# Designing a minibinder against a histidine phosphatase family protein

The target is a histidine phosphatase family protein from Actinomycetota.

Target sequence: MTGRILYLIRHGRSDFEWAGDRWASVRGEQWDPPLSDKGREQAGLLARRLRVMDLDPFIVYSSPLRRASETAEAFAREAGTTVSFDDELVEAHIGGWEGKPFEEIIESDPEVMQHIRHQRAIWHRAPDAEGGDRFRARVHDAVERLLHKHPDENLLVFAHGGVINAYVGELLALRQEMFFLPENTSLNSIDVEGDTRGVRFLNDVLHLTDPHFFE

Starting binder sequence: MIKNDDVKVLRTAEGQVKVVRRNSTTSNITYKPRVFEEDGKKYVEVTITFNGKTKTLTYEYVEKID

The two are predicted to dock like this:
Amino acid sequence: MTGRILYLIRHGRSDFEWAGDRWASVRGEQWDPPLSDKGREQAGLLARRLRVMDLDPFIVYSSPLRRASETAEAFAREAGTTVSFDDELVEAHIGGWEGKPFEEIIESDPEVMQHIRHQRAIWHRAPDAEGGDRFRARVHDAVERLLHKHPDENLLVFAHGGVINAYVGELLALRQEMFFLPENTSLNSIDVEGDTRGVRFLNDVLHLTDPHFFE
Amino acid sequence: MIKNDDVKVLRTAEGQVKVVRRNSTTSNITYKPRVFEEDGKKYVEVTITFNGKTKTLTYEYVEKID
Repeated sequence: MTGRILYLIRHGRSDFEWAGDRWASVRGEQWDPPLSDKGREQAGLLARRLRVMDLDPFIVYSSPLRRASETAEAFAREAGTTVSFDDELVEAHIGGWEGKPFEEIIESDPEVMQHIRHQRAIWHRAPDAEGGDRFRARVHDAVERLLHKHPDENLLVFAHGGVINAYVGELLALRQEMFFLPENTSLNSIDVEGDTRGVRFLNDVLHLTDPHFFE
Repeated sequence: MIKNDDVKVLRTAEGQVKVVRRNSTTSNITYKPRVFEEDGKKYVEVTITFNGKTKTLTYEYVEKID
């Protein structure tokens, strides 16, 4: 049985001052900023690293949210390949908190600060939020579907910190909704062989901290 | 059924989570962990190898996550 690798990749830094269009789905609207200039730099460093990795054969998937799709497209452009989009890879829906400043959220839900101080996820608290169990199930089902659809390829999946926590947390049987903070453009790799999934390495940003290592 | 073996999940002193898995060699990038203690502190050292070059990252860890 020949093994392969699933790469879960967090998007580059987004433009926090974005006031443009939102992304709409049956689950509601989500704030949809593009990459910041720093995010584009991060995506470029990631793309150059990915180009020298032994990835072939591979398939690229991305969340349709712009911060993820722009990160994926930076690599796809350099590699001369295409990006496939999957709506089920979008970040957790935070309902009525979408696009609200943090101070407004704290005023509406005083317990948010306690959750943050204890490093707990807060998005299940938003009005009309998706919820942690539903989100984890959505992400798990989406990633497994892609793995079954492409049984002989390495998979690069460009997504979000919540998505990475949901999938990896399920594999590790962790109860925390957010057990770590994946850095922008981090590689989070899982060995895949048959029905076995083994977490390989989490939060790899060596292309940011020592980019010449891959030259 | 999803299976997960030979994995240690460690929280570093800086709050990061590192996974320690033996024999990760399925690409031209490999990760080789080493756990050790020095001066009463616990460490995980990860040696990353890419096309013959090596880079070693060392983290102090404070707990094992199950």

Every structure and binding effect described here is computed, not measured.

## The binder's second strand and the loop beyond it

The first candidate changes valine 17 to isoleucine and threonine 26 to serine, and is computed to be neutral. The binder's Val17 lies against target Phe179 and Phe180, whereas Ile17 keeps only Phe180. Position 26 just grazes the target either way. Nearby binder residues gain hydrogen bonds, but with no net benefit, so the starting design remains the template, the best design so far and the basis for the next candidate.

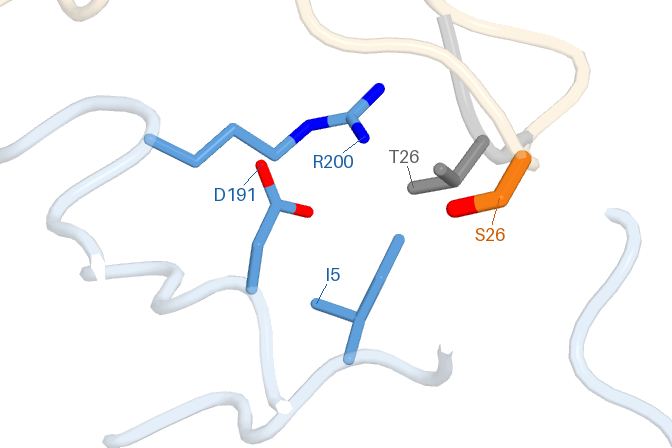
Threonine 26 to serine, with the old side chain gray, the new one orange, and target Ile5, Asp191 and Arg200 blue. The close-ups each come from a single predicted structure, whose polar contacts are dashed; the text counts only contacts that most of the models share.

Changing serine 24 to tyrosine and tyrosine 31 to isoleucine is predicted to impair binding. Binder position 24 still hydrogen-bonds to target Arg200, now through that residue's backbone. The binder's Tyr31 rests on target Arg200, Phe201 and Asp204 and hydrogen-bonds to Asp204, while isoleucine, shorter and without a hydroxyl, reaches only Phe201. That loss is the likelier cause, and the template stands.

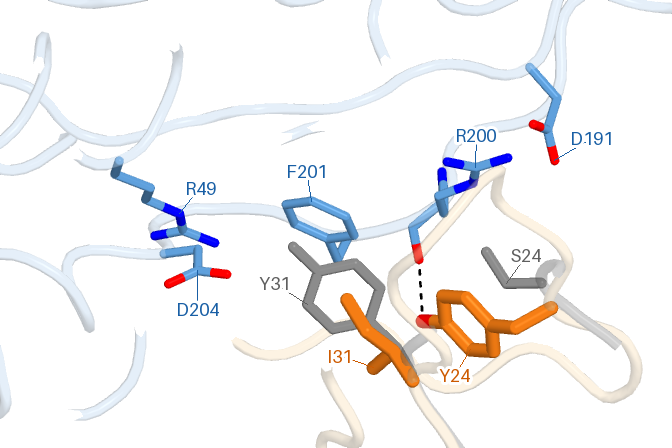
Tyrosine 31 to isoleucine and serine 24 to tyrosine, with target Arg200, Phe201 and Asp204.

## The outer contacts and the target's phenylalanines

The next candidate combines isoleucine 2 to methionine, arginine 11 to tryptophan, arginine 21 to lysine and lysine 55 to aspartate, and is computed to be strongly unfavorable. It cannot be placed reliably on the target, so only the old contacts offer clues. In the template, binder Arg11 hydrogen-bonds to the backbone of target Phe179, and binder Arg21 and Lys55 form salt bridges with target Asp191 and Asp210, respectively. An aspartate at 55 could turn attraction into repulsion, though no substitution can be singled out.

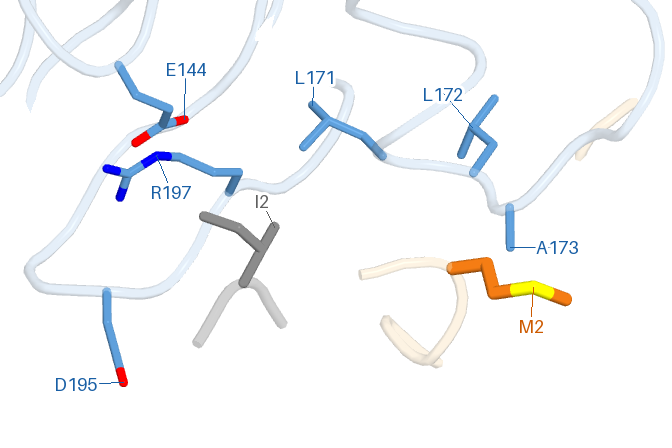
Isoleucine 2 to methionine, laid onto the template's pose, with target Leu171 and Arg197.

Glutamine 16 to phenylalanine with valine 17 to proline is predicted to impair binding. The binder's Phe16 finds target Leu181, and its Pro17 still meets target Phe179 and Phe180, so the contacts do not explain the result. Proline lacks an amide hydrogen and may distort the strand. Neither substitution is kept.

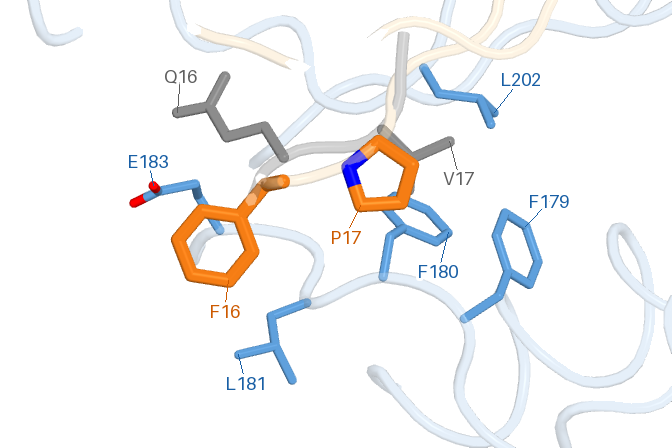
Valine 17 to proline and glutamine 16 to phenylalanine, with target Phe179, Phe180 and Leu181.

Together, lysine 3 to asparagine, threonine 25 to tryptophan, lysine 53 to methionine and aspartate 66 to isoleucine are predicted to impair binding severely. No dependable bound structure emerges, and the template is unchanged. Of the replaced residues, only Lys53 is well engaged, lying against target Phe213 and hydrogen-bonding to the target backbone at Phe213 and Glu215. Methionine's side chain cannot donate such bonds, which may account for part of the loss.

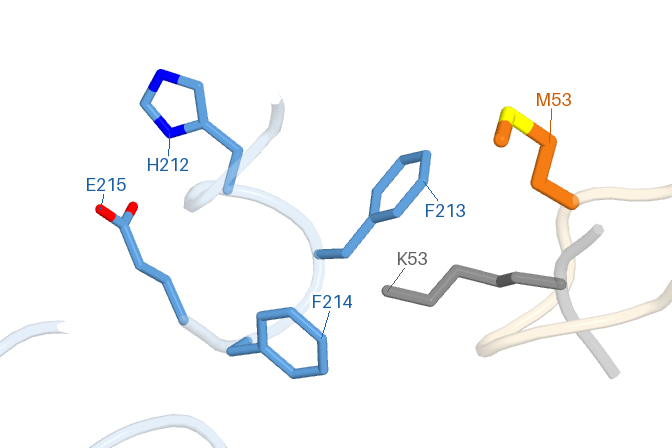
Lysine 53 to methionine, with target His212, Phe213, Phe214 and Glu215.

## The binder strands along target Phe201 to Leu206

Changing leucine 10 to methionine, valine 17 to isoleucine, isoleucine 48 to valine and asparagine 51 to lysine is computed to be favorable. The binder's Val48 keeps the contact with target Leu206 and adds Phe213. Binder Ile17 and Lys18 gain hydrogen bonds to target Asn203, Lys18 forms a salt bridge with target Glu183, and binder Val19 pairs backbones with target Leu202. The new Met10 and Lys51 make little or no contact. Since Ile17 also appears in the neutral first candidate, it is probably not sufficient alone. This candidate becomes the template.

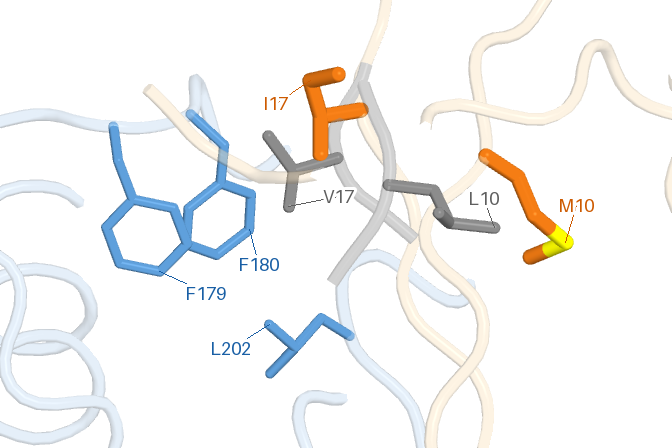
Valine 17 to isoleucine and leucine 10 to methionine, with target Phe179, Phe180 and Leu202.

On this template, lysine 18 to tryptophan with tyrosine 31 to lysine is computed to be strongly unfavorable. The binder's placement becomes uncertain, and the candidate is dropped. Tryptophan cannot reproduce the salt bridge to target Glu183. At 31, lysine replaces a ring that rests on target Phe201 and hydrogen-bonds to target Arg49 and Asp204, and it could bring positive charge near that arginine. Either change may be responsible.

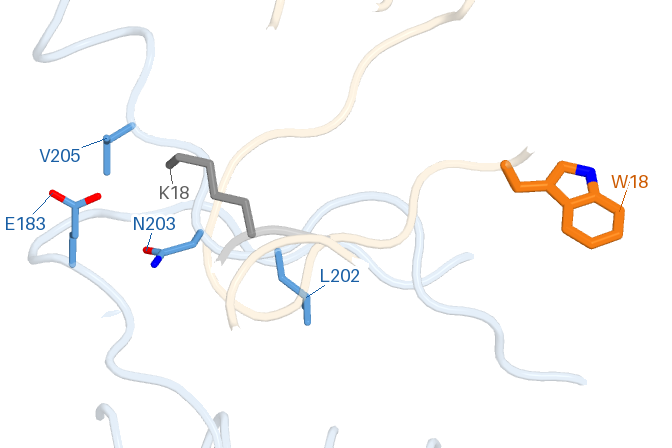
Lysine 18 to tryptophan, laid onto the template's pose, with target Glu183 and Asn203.

Glutamine 16 to phenylalanine, now with valine 48 to isoleucine, is predicted to impair binding. Binder position 16 remains at the fringe, while Ile48 keeps target Leu206 but loses Phe213. The links from binder Ile17 and Lys18 to target Asn203 disappear, as does the salt bridge to Glu183. Undoing these recent gains plausibly explains the outcome, and the template keeps Gln16 and Val48.

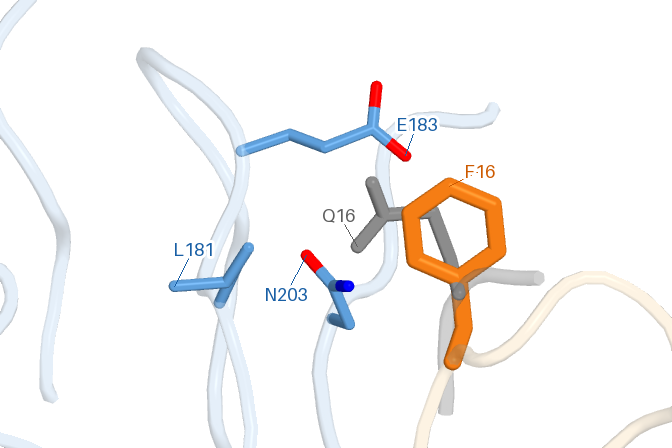
Glutamine 16 to phenylalanine, with target Leu181, Glu183 and Asn203.

## The binder's central loop and chain ends

A candidate with serine 24 to tyrosine and serine 27 to leucine is computed to be unfavorable. In the template, these serines hydrogen-bond to target Arg200. The tyrosine instead leans on target Asp191 and Arg200, and the leucine on target Ile5, Tyr7 and Leu55. The added packing apparently does not repay the lost hydrogen bonds or the extra bulk, so the pair is set aside.

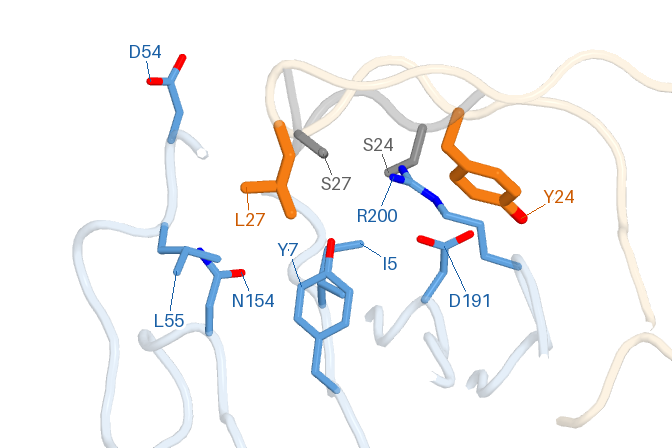
Serine 27 to leucine and serine 24 to tyrosine, with target Ile5, Tyr7, Leu55, Asp191 and Arg200.

Valine 46 to tryptophan with isoleucine 65 to alanine is predicted to impair binding greatly. No trustworthy complex results, and the template stays. The binder's Ile65 covers target Leu174 and Phe179, which alanine is probably too short to do. Its Val46 only brushes target Phe201, but a tryptophan there might crowd the interface or disturb the binder's fold.

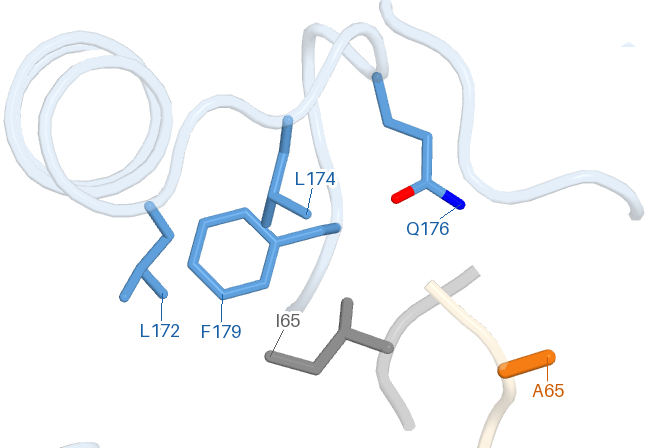
Isoleucine 65 to alanine, laid onto the template's pose, with target Leu174 and Phe179.

Pairing tyrosine 31 to leucine with isoleucine 65 to threonine is computed to be strongly unfavorable. The bound arrangement is again unresolved, and neither substitution is retained. Leucine lacks the hydroxyl for hydrogen bonds to target Arg49 and Asp204, and threonine offers a smaller, more polar surface to target Leu174 and Phe179. Both binder positions recur in unfavorable candidates, although neither is changed alone.

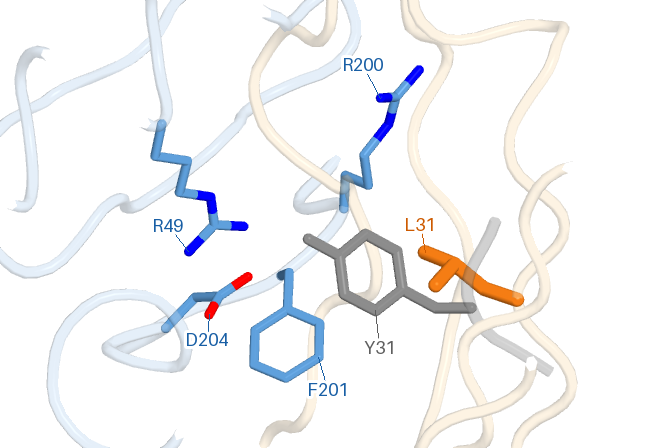
Tyrosine 31 to leucine, laid onto the template's pose, with target Arg49, Phe201 and Asp204.

Serine 24 to isoleucine with isoleucine 29 to proline is predicted to improve binding. The binder's Ile24 trades a hydrogen bond to target Arg200 for packing against it, which arginine's long hydrocarbon stem allows. Its Pro29 gives up target Met53, while binder Thr26 gains a backbone hydrogen bond to Arg200 and binder Met10 and Lys18 settle against target Phe201. Proline may hold the loop in a useful shape, but its share cannot be separated from isoleucine's. Both enter the template.

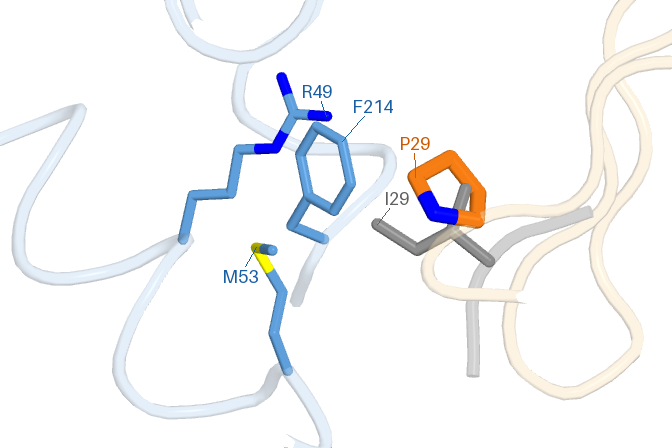
Isoleucine 29 to proline, with target Arg49, Met53 and Phe214.

Changing isoleucine 2 to asparagine and valine 7 to leucine is computed to be favorable. Binder position 2 lets go of target Leu171, but Leu7 reaches target Leu172 and Val199, where valine makes no lasting contact. The longer side chain on this hydrophobic patch is the more evident explanation, though it is not tested alone. Both substitutions are carried forward.

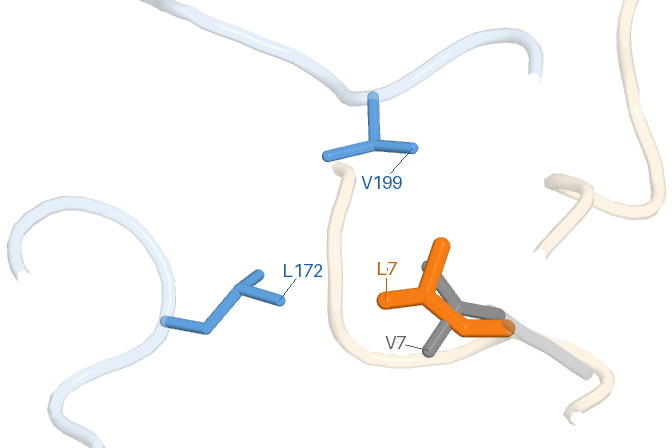
Valine 7 to leucine, with target Leu172 and Val199.

Threonine 26 to glutamate with asparagine 28 to histidine is predicted to impair binding sharply. The candidate has no reliable position on the target and is discarded. In the template, Thr26 hydrogen-bonds to target Arg200 through backbone and side chain, while Asn28 fits against target Met53 and Asp54 and bonds to the latter's backbone. Glutamate might seem a natural partner for arginine, but larger side chains may not fit this close polar network.

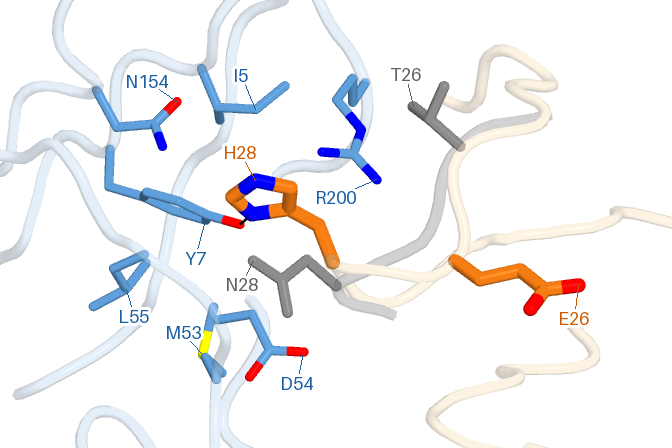
Asparagine 28 to histidine and threonine 26 to glutamate, with target Met53, Asp54 and Arg200.

## Backbone pairing at target Arg200 and Leu202

The combination of valine 19 to phenylalanine and valine 48 to tryptophan is computed to be unfavorable. The binder's Phe19 keeps target Leu202 and adds Phe179 and Phe180, and its Trp48 extends from target Phe213 to Phe201, Asp204 and Leu206. However, binder Phe50 loses target Met53, and binder Lys51 and Lys53 lose hydrogen bonds to the target backbone at Val52 and His212. The large rings may push that end of the binder out of place, and the template keeps both valines.

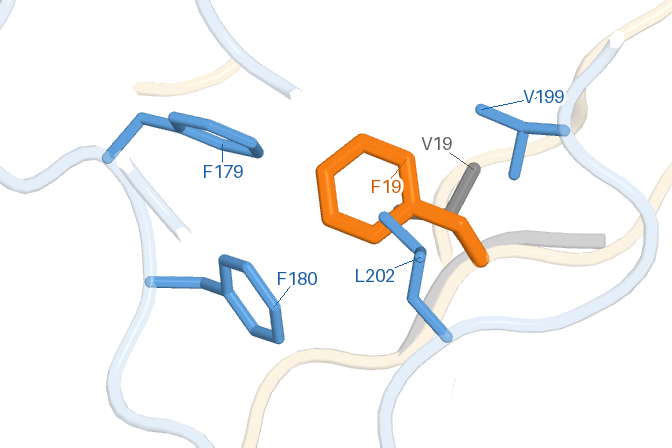
Valine 19 to phenylalanine, with target Phe179, Phe180, Val199 and Leu202.

Valine 19 to isoleucine with arginine 21 to lysine is predicted to impair binding severely. The binder's Ile19 preserves valine's contacts with target Leu202, which points suspicion at position 21. Lysine retains the salt bridge to target Asp191 and the backbone pairing with target Arg200, but loses arginine's hydrogen bonds to the target backbone at Gly198 and Val199. Its charge also sits close to that of Arg200. Arginine's broad, branched head group seems to matter beyond its charge, and the template stands.

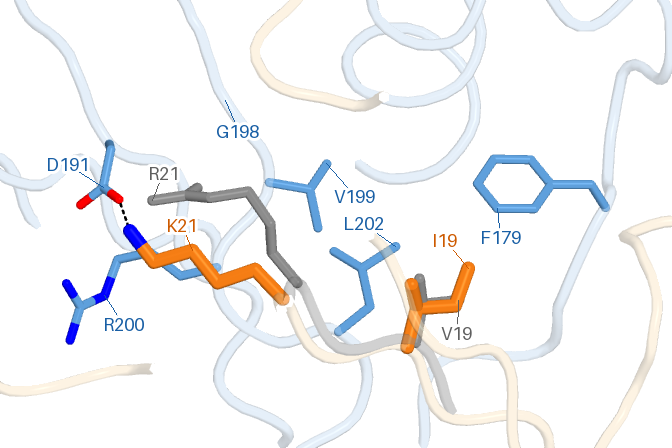
Arginine 21 to lysine and valine 19 to isoleucine, with target Asp191, Gly198, Val199, Arg200 and Leu202.

## The whole interface

The best design is the template as it now stands, carrying Asn2, Leu7, Met10, Ile17, Ile24, Pro29, Val48 and Lys51. It is predicted to bind far better than the starting design, with a confidently modelled interface.

Final binder sequence: MNKNDDLKVMRTAEGQIKVVRRNITTSNPTYKPRVFEEDGKKYVEVTVTFKGKTKTLTYEYVEKID

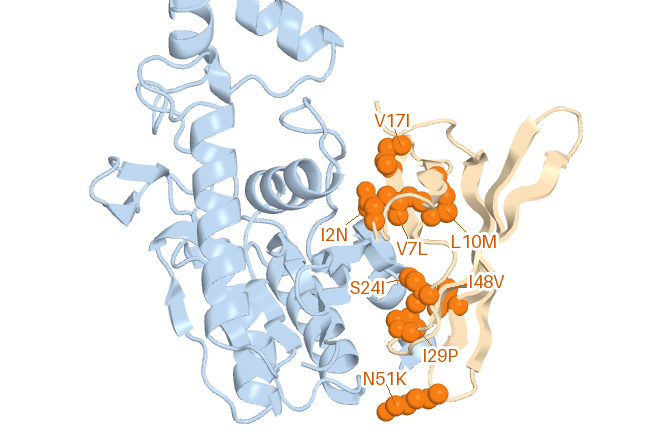
The final complex, with the target pale blue, the binder pale orange, and side chains that differ from the start as orange spheres.

The predictions favor a binder strand that pairs with the target backbone at Arg200 and Leu202, with a compact valine at 19, lysine at 18 facing target Glu183, and arginine at 21 facing target Asp191. They also favor keeping binder Tyr31 against target Phe201 and Asp204, small polar residues at binder positions 26 to 28, and lysines at 53 and 55 along target Asp210 to Glu215.

Hydrophobic side chains complete the modelled interface: binder Leu7 on target Leu172 and Val199, binder Ile17 on target Phe180, binder Ile24 on target Arg200, binder Val48 and Phe50 around target Phe213, and binder Ile65 on target Leu174 and Phe179.

Because the substitutions come in groups, each preference is an inference. On that basis, the predictions argue against large aromatic residues at binder positions 16, 19, 24 and 48, proline in the second strand, negative charge at 55, a smaller residue at 65, and lysine in place of Arg21.